# Redesigning a minibinder against a META domain

The target is a META domain-containing protein from *Ponticoccus*.

Target sequence: MRYLVLVAGLAVAGCGAQPETIPGLWQIETLDGEAFAARATVDLSEPGRISGKAPCNGYFGSREGTLPALDLGPIASTQMACPDLSDEGRFFERLEAMTSAVEEGGKLVLSDGAGGGMVFVPAPAE

Starting binder, the first reference: QRKRYLPEVLRLFPRKKNPVKLQIAAPPADPDADDADAELWVLIDGKDGRPDRLIKGTPVRNPSDPNAPRFDFEFDYDEVEGGMIRVYRIDN

Structure prediction before any mutation:
Amino acid sequence: MRYLVLVAGLAVAGCGAQPETIPGLWQIETLDGEAFAARATVDLSEPGRISGKAPCNGYFGSREGTLPALDLGPIASTQMACPDLSDEGRFFERLEAMTSAVEEGGKLVLSDGAGGGMVFVPAPAE
Amino acid sequence: QRKRYLPEVLRLFPRKKNPVKLQIAAPPADPDADDADAELWVLIDGKDGRPDRLIKGTPVRNPSDPNAPRFDFEFDYDEVEGGMIRVYRIDN
């Protein structure tokens, strides 16, 4: 005789209170499926805020909505030039197009809803 | 005595959302400065012959460091010449 062990639906797998944030600092690994050559980070650990370091400059901006939806406001950045400035331009261009952010399998995955995305891993301790 | 620092220039990426809402941390200051007394101002160079605007930031708590305040700013992106703003720190 086989019986299913029912899991009460109210057990609420601990996902029901997902906050407006994803903790930690995240370093880009791939951009649109290809390895990204420069260093860049994203921080979503504060409600309503996105921040980080692009290849040449620090940046920050506001965000609205509830994750996994990612609704970025205008982003502000400093204006230092460095050898990776073209990579920085690509980083910001793609970041601005992202519409969702989820943590999966120890990675942060941003998606544009059209098959493009950015994949981040936990940043090294600094 | 009030101390005025050289401004920091920020580039804004274009968006079709108005108003621009930014929370800006006080930039680094002299080692003996007290960030709790800092003021932050944004200068927007007027576009197309419009007058410049100088906006005082509203201090808000910094959840990462309560002794290092951030400042709220709100303005229309369409006012900003060249997508650039200047941020001035003043210590009281």

All structures and outcomes here are computed predictions, not laboratory measurements.

## Step 1

Changing binder arginine 11 to glycine and valine 20 to glutamate sharply decreases predicted affinity. In the reference, Arg11 forms a backbone hydrogen bond with target Ser77, and Val20 rests on target Pro74. The variant cannot be placed reliably: glycine may loosen the strand, and glutamate may suit proline's nonpolar ring poorly.

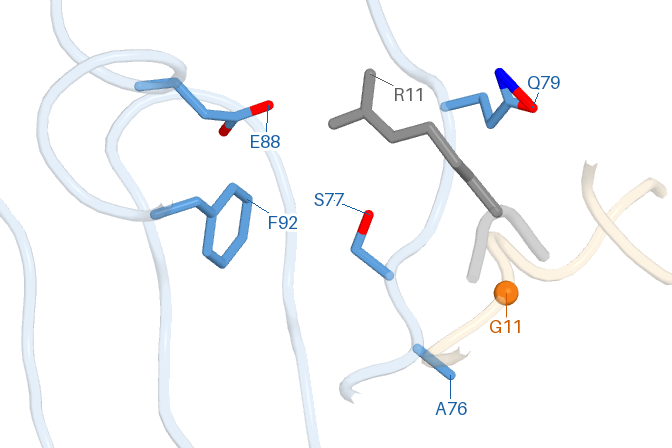
Arginine 11 to glycine, overlaid on the reference pose near target Ser77 and Gln79, with the old residue gray, the new orange and the target blue. Dashes in these pictures mark polar contacts in a single prediction; the text goes by what most predictions agree on, which may be fewer bonds.

## Step 2

With arginine 11 to leucine and glutamine 23 to tyrosine, the binder ranks far worse. Arg11 originally lies against target Gln79, while Gln23's backbone bonds to target Arg49. No dependable complex emerges, and neither replacement can be singled out.

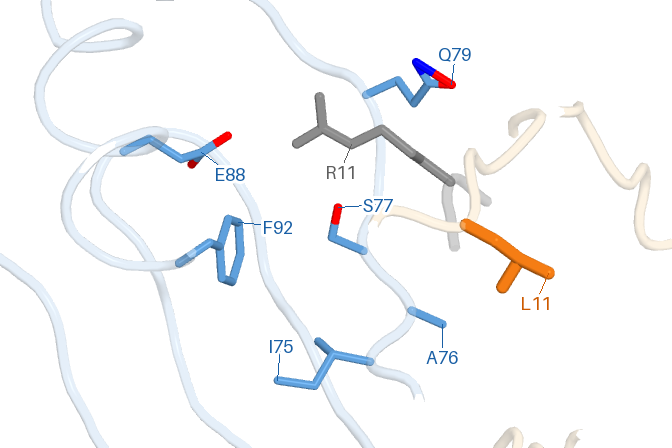
Arginine 11 to leucine, overlaid on the reference pose near target Ser77 and Gln79.

## Step 3

Leucine 12 to glutamate and phenylalanine 13 to methionine make a much poorer predicted binder. The reference's Leu12 covers target Ala76, and its Phe13 meets target Ile75, Phe92 and Glu96. The new pose is uncertain, but adding charge and removing a ring plausibly disrupt this largely nonpolar packing.

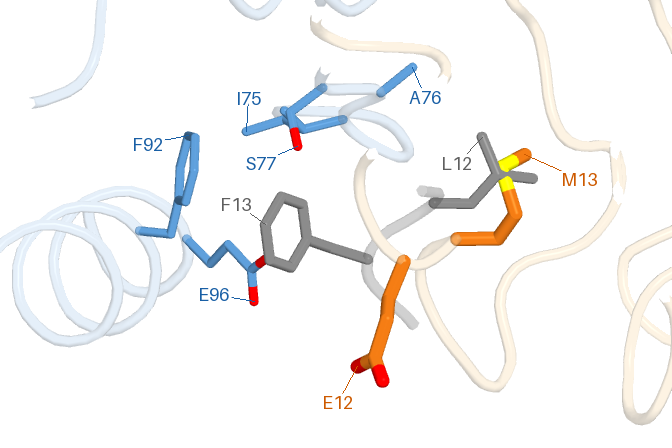
Both replacements, Glu12 and Met13, overlaid on the reference pose near target Ala76 and Phe92.

## Step 4

The binder ranks far worse with leucine 10 to valine, arginine 11 to glutamine, proline 14 to glutamine and glutamine 23 to tyrosine. Leu10 sits against target Phe60, Ala76 and Thr78, which the shorter valine may struggle to reach. Without a trustworthy pose, the cause stays open.

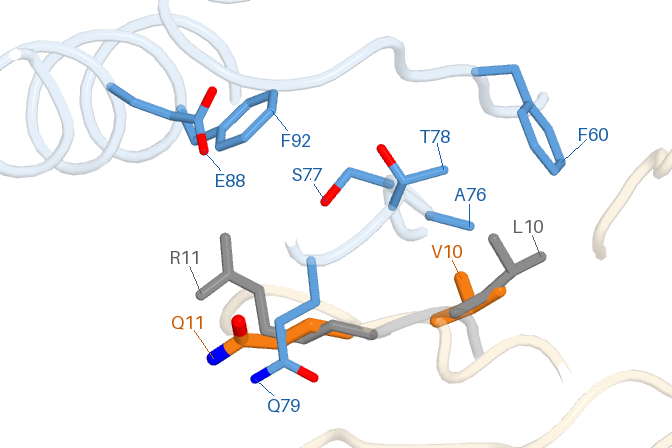
Arginine 11 to glutamine and leucine 10 to valine near target Phe60 and Gln79.

## Step 5

After leucine 12 to valine and phenylalanine 13 to tyrosine, the design is predicted to bind more tightly and becomes the reference. Val12 only grazes target Ala76. Tyr13 keeps the backbone bond to target Ile75 and the packing against Ile75 and Phe92, but leaves Glu96. These local losses do not explain the gain, though binder Leu22 and Pro63 newly meet target Pro74 and Glu46, respectively.

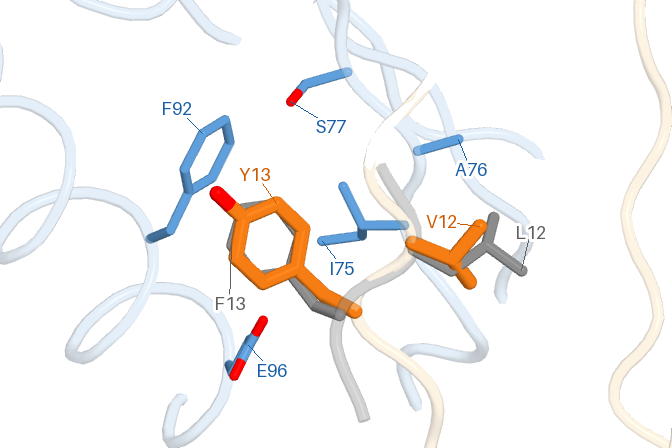
Phenylalanine 13 to tyrosine and leucine 12 to valine near target Ala76 and Phe92.

## Step 6

Predicted affinity decreases steeply with binder leucine 10 to glutamine, isoleucine 24 to leucine, proline 63 to phenylalanine and methionine 84 to isoleucine. The reference's Leu10 and Ile24 both touch target Phe60. The variant's placement is unresolved, but polar glutamine is probably a poor partner for that ring.

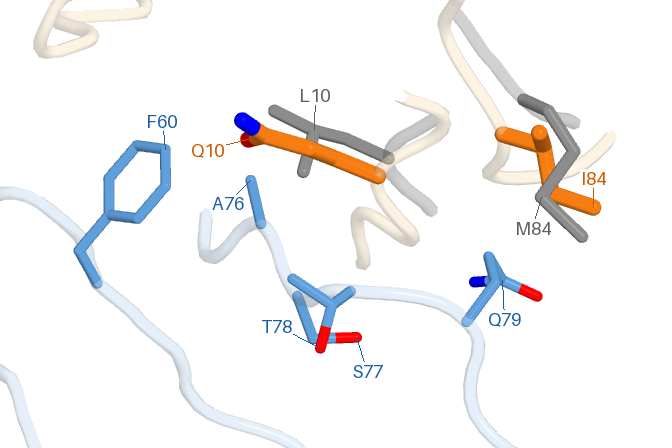
Leucine 10 to glutamine and methionine 84 to isoleucine, overlaid on the reference pose near target Phe60 and Gln79.

## Step 7

Arginine 15 to lysine, aspartate 35 to proline and serine 64 to asparagine yield a poorer predicted binder. Lys15 retains arginine's bonds to the backbone of target Leu72 and Glu96, Asn64 still bonds to target Glu46, and position 35 makes no lasting contact. The cost may lie elsewhere, as binder Leu10 and Tyr13 lose packing against target Ala76 and Ile75, respectively.

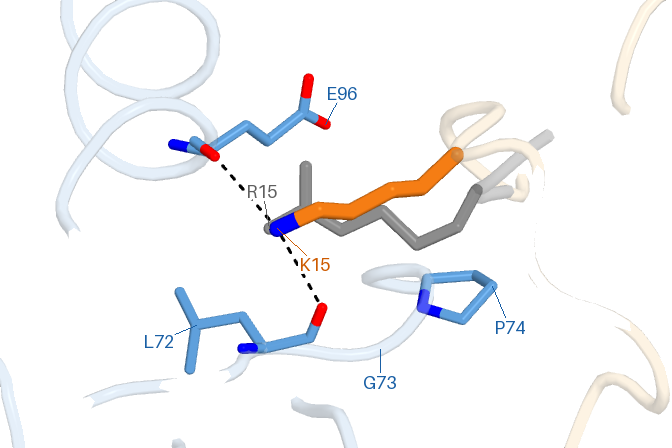
Arginine 15 to lysine near target Leu72, Pro74 and Glu96.

## Step 8

With glutamate 8 to leucine, lysine 21 to arginine and isoleucine 24 to phenylalanine, the design is predicted to bind far more weakly. Arg21 gains a salt bridge to target Glu64, Phe24 still meets target Phe60, and Leu8 remains peripheral. These contacts leave the decline unexplained.

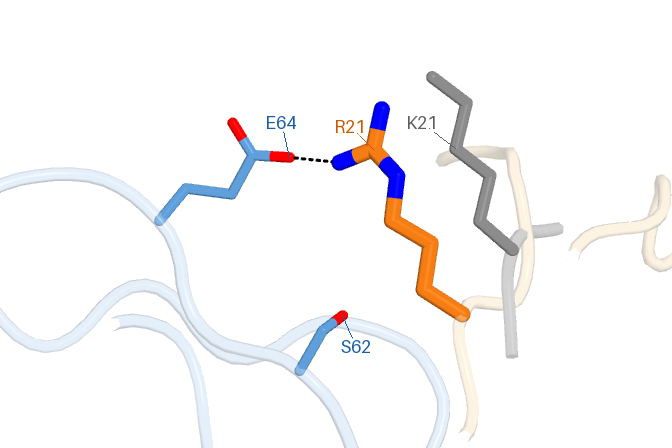
Lysine 21 to arginine near target Ser62 and Glu64.

## Step 9

Predicted affinity increases with binder arginine 11 to threonine, tyrosine 13 to arginine, proline 14 to glycine and tyrosine 77 to phenylalanine, and all four enter the reference. Thr11 trades packing for a hydrogen bond with target Gln79. Arg13 keeps contact with target Ile75 and Phe92 and adds a salt bridge to Glu96, as suits a nonpolar stem with a charged tip. Binder Phe77 newly reaches target Pro74. Any of these may contribute.

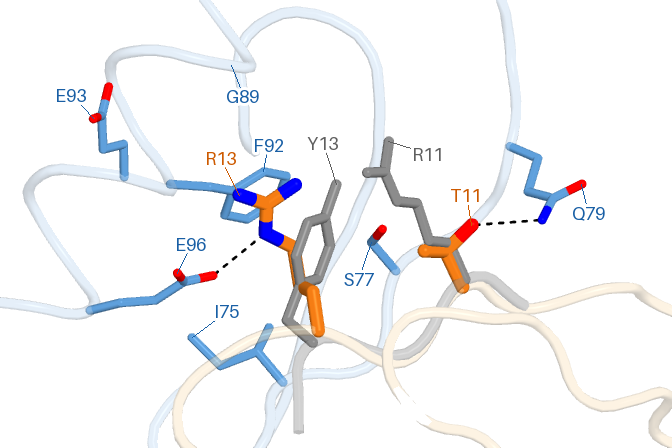
Tyrosine 13 to arginine and arginine 11 to threonine near target Gln79, Phe92 and Glu96.

## Step 10

Glutamine 23 to tryptophan, isoleucine 24 to tryptophan and serine 64 to histidine leave the binder ranking far worse. Trp23 leans on target Arg49 without the former backbone bond, Trp24 spans target Phe60 and Thr78, and His64 loses serine's bond to target Glu46. Extra bulk seemingly fails to repay the lost hydrogen bonds.

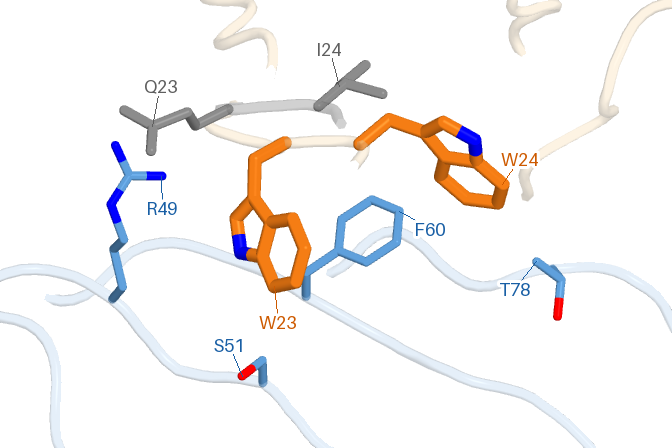
Glutamine 23 and isoleucine 24 to tryptophan near target Arg49 and Phe60.

## Step 11

A much poorer predicted binder results from glutamine 23 to tyrosine and proline 63 to arginine. Tyr23 preserves the backbone bond to target Arg49 and adds packing, whereas Arg63 abandons proline's contact with target Glu46. Removing proline may also loosen this binder loop.

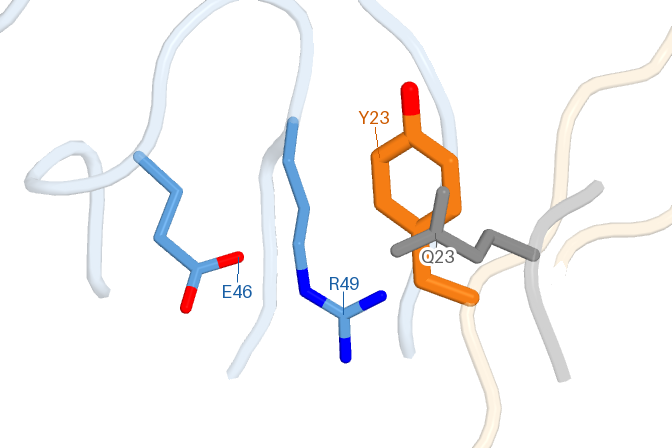
Glutamine 23 to tyrosine near target Glu46 and Arg49.

## Step 12

The design is predicted to bind more weakly with glutamate 8 to aspartate, leucine 10 to tyrosine and lysine 21 to arginine. Asp8 loses a faint contact with target Thr78, and Arg21 keeps its backbone bond to target Ser62. Tyr10 retains leucine's partners and adds target Ser77, so touching more residues does not ensure a better ranking.

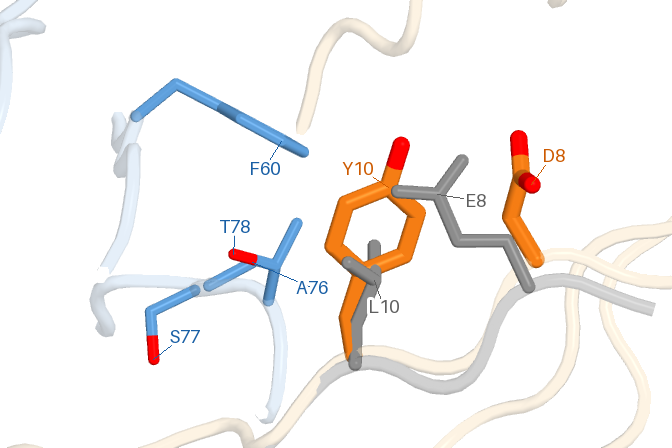
Leucine 10 to tyrosine and glutamate 8 to aspartate near target Phe60 and Thr78.

## Step 13

Changing binder arginine 13 to methionine, lysine 17 to arginine, glutamine 23 to arginine and methionine 84 to leucine greatly decreases predicted affinity. Met13 maintains packing but cannot form the salt bridge to target Glu96. Arg17 pairs with target Asp71 but no longer Glu64. Lost charge pairing may outweigh Arg23's added contacts.

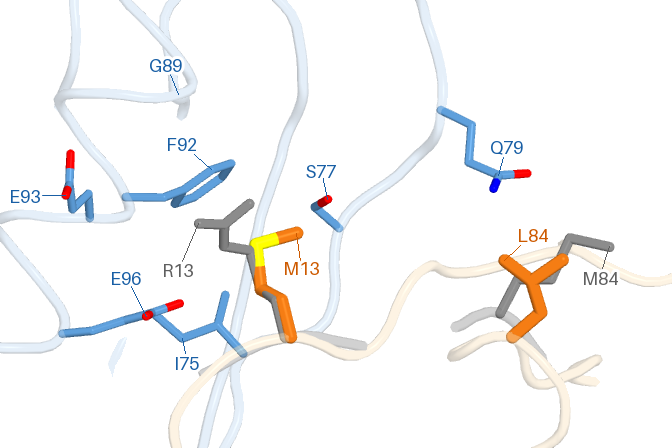
Arginine 13 to methionine and methionine 84 to leucine near target Gln79, Phe92 and Glu96.

## Step 14

With lysine 17 to histidine, glutamine 23 to valine and isoleucine 24 to glutamine, the binder ranks much worse. Histidine, usually neutral, loses lysine's salt bridges to target Glu64 and Asp71, while polar Gln24 leaves target Phe60. Both losses plausibly matter. Val23 preserves the backbone bond to target Arg49.

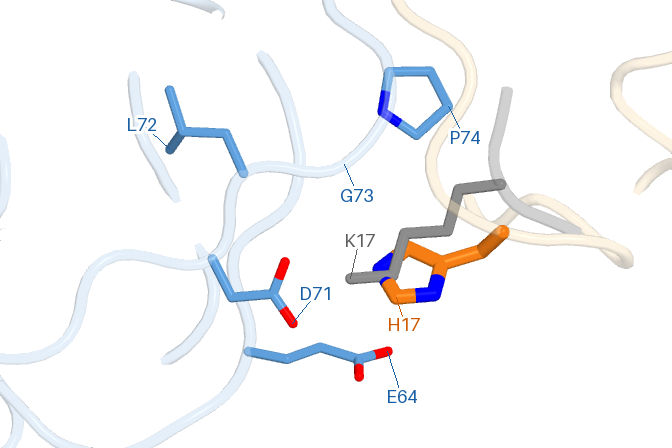
Lysine 17 to histidine near target Glu64 and Asp71.

## Step 15

Binder threonine 11 to serine and valine 12 to isoleucine leave predicted affinity essentially unchanged, so the reference stays. Serine's hydroxyl bonds to target Gln79 as threonine's does, and Ile12's firmer contact with target Ala76 brings no evident net benefit.

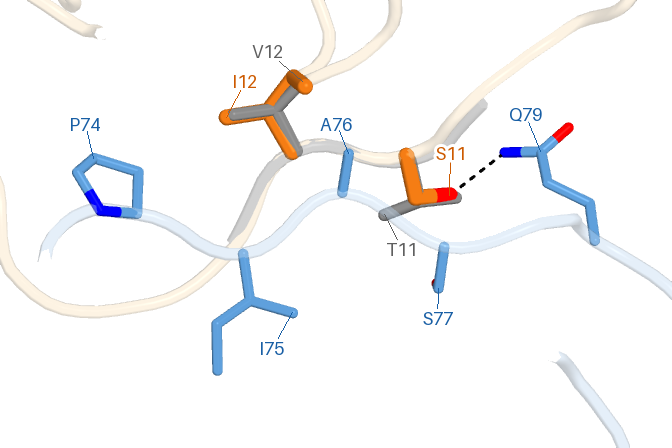
Threonine 11 to serine and valine 12 to isoleucine near target Ala76 and Gln79.

## Step 16

Serine 64 to lysine, phenylalanine 75 to leucine and methionine 84 to tyrosine give a better predicted binder, which becomes the reference. Where serine bonds to target Glu46, the longer, positive Lys64 lies along it, reaching target Asp43 with a salt bridge and Ser45 with a hydrogen bond. Tyr84 meets target Gln79 more fully than methionine, while binder Leu75 stays off the interface. Charge pairing and packing may both help.

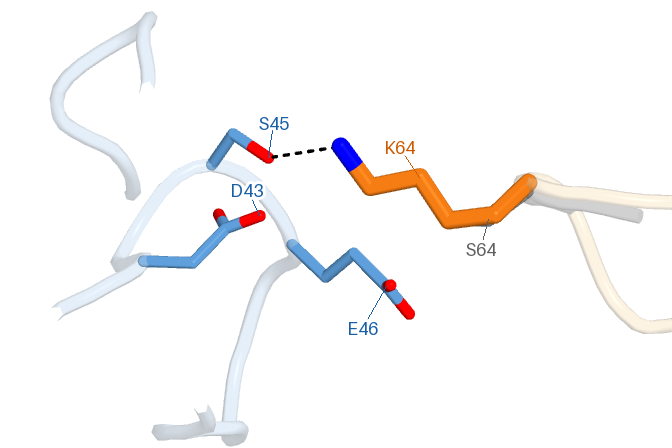
Serine 64 to lysine near target Asp43, Ser45 and Glu46.

## What the target wants from a binder

The best design combines steps 5, 9 and 16. It ranks far better than the start, with a confidently predicted interface.

Final sequence: QRKRYLPEVLTVRGRKKNPVKLQIAAPPADPDADDADAELWVLIDGKDGRPDRLIKGTPVRNPKDPNAPRFDFELDFDEVEGGYIRVYRIDN

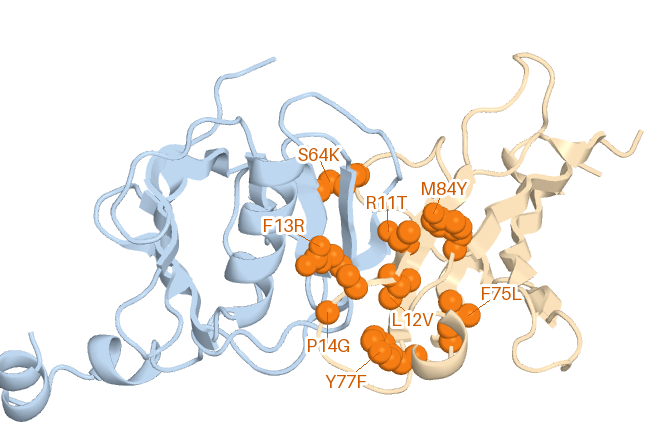
The final complex, with the target pale blue, the binder pale orange and replaced side chains as orange spheres.

The predictions favor a binder strand whose positions 11 and 13 pair backbone to backbone with target Ser77 and Ile75. A small hydroxyl side chain at 11 suits target Gln79, and arginine at 13 serves both target Phe92 and Glu96.

They also favor aliphatic binder residues Leu10, Leu22 and Ile24 around target Phe60, nonpolar Val20 and Phe77 against target Pro74, and Tyr84 against target Gln79. Binder lysines 17, 21 and 64 complement target Asp71, Glu64 and Asp43, respectively, while binder Pro63 and Arg70 engage target Glu46.

Avoid removing these positive charges or putting polar or bulky residues beside target Phe60. Every variant replacing binder Leu10, Gln23 or Ile24 ranks worse, although replacements always come in groups, so each position's role remains an inference.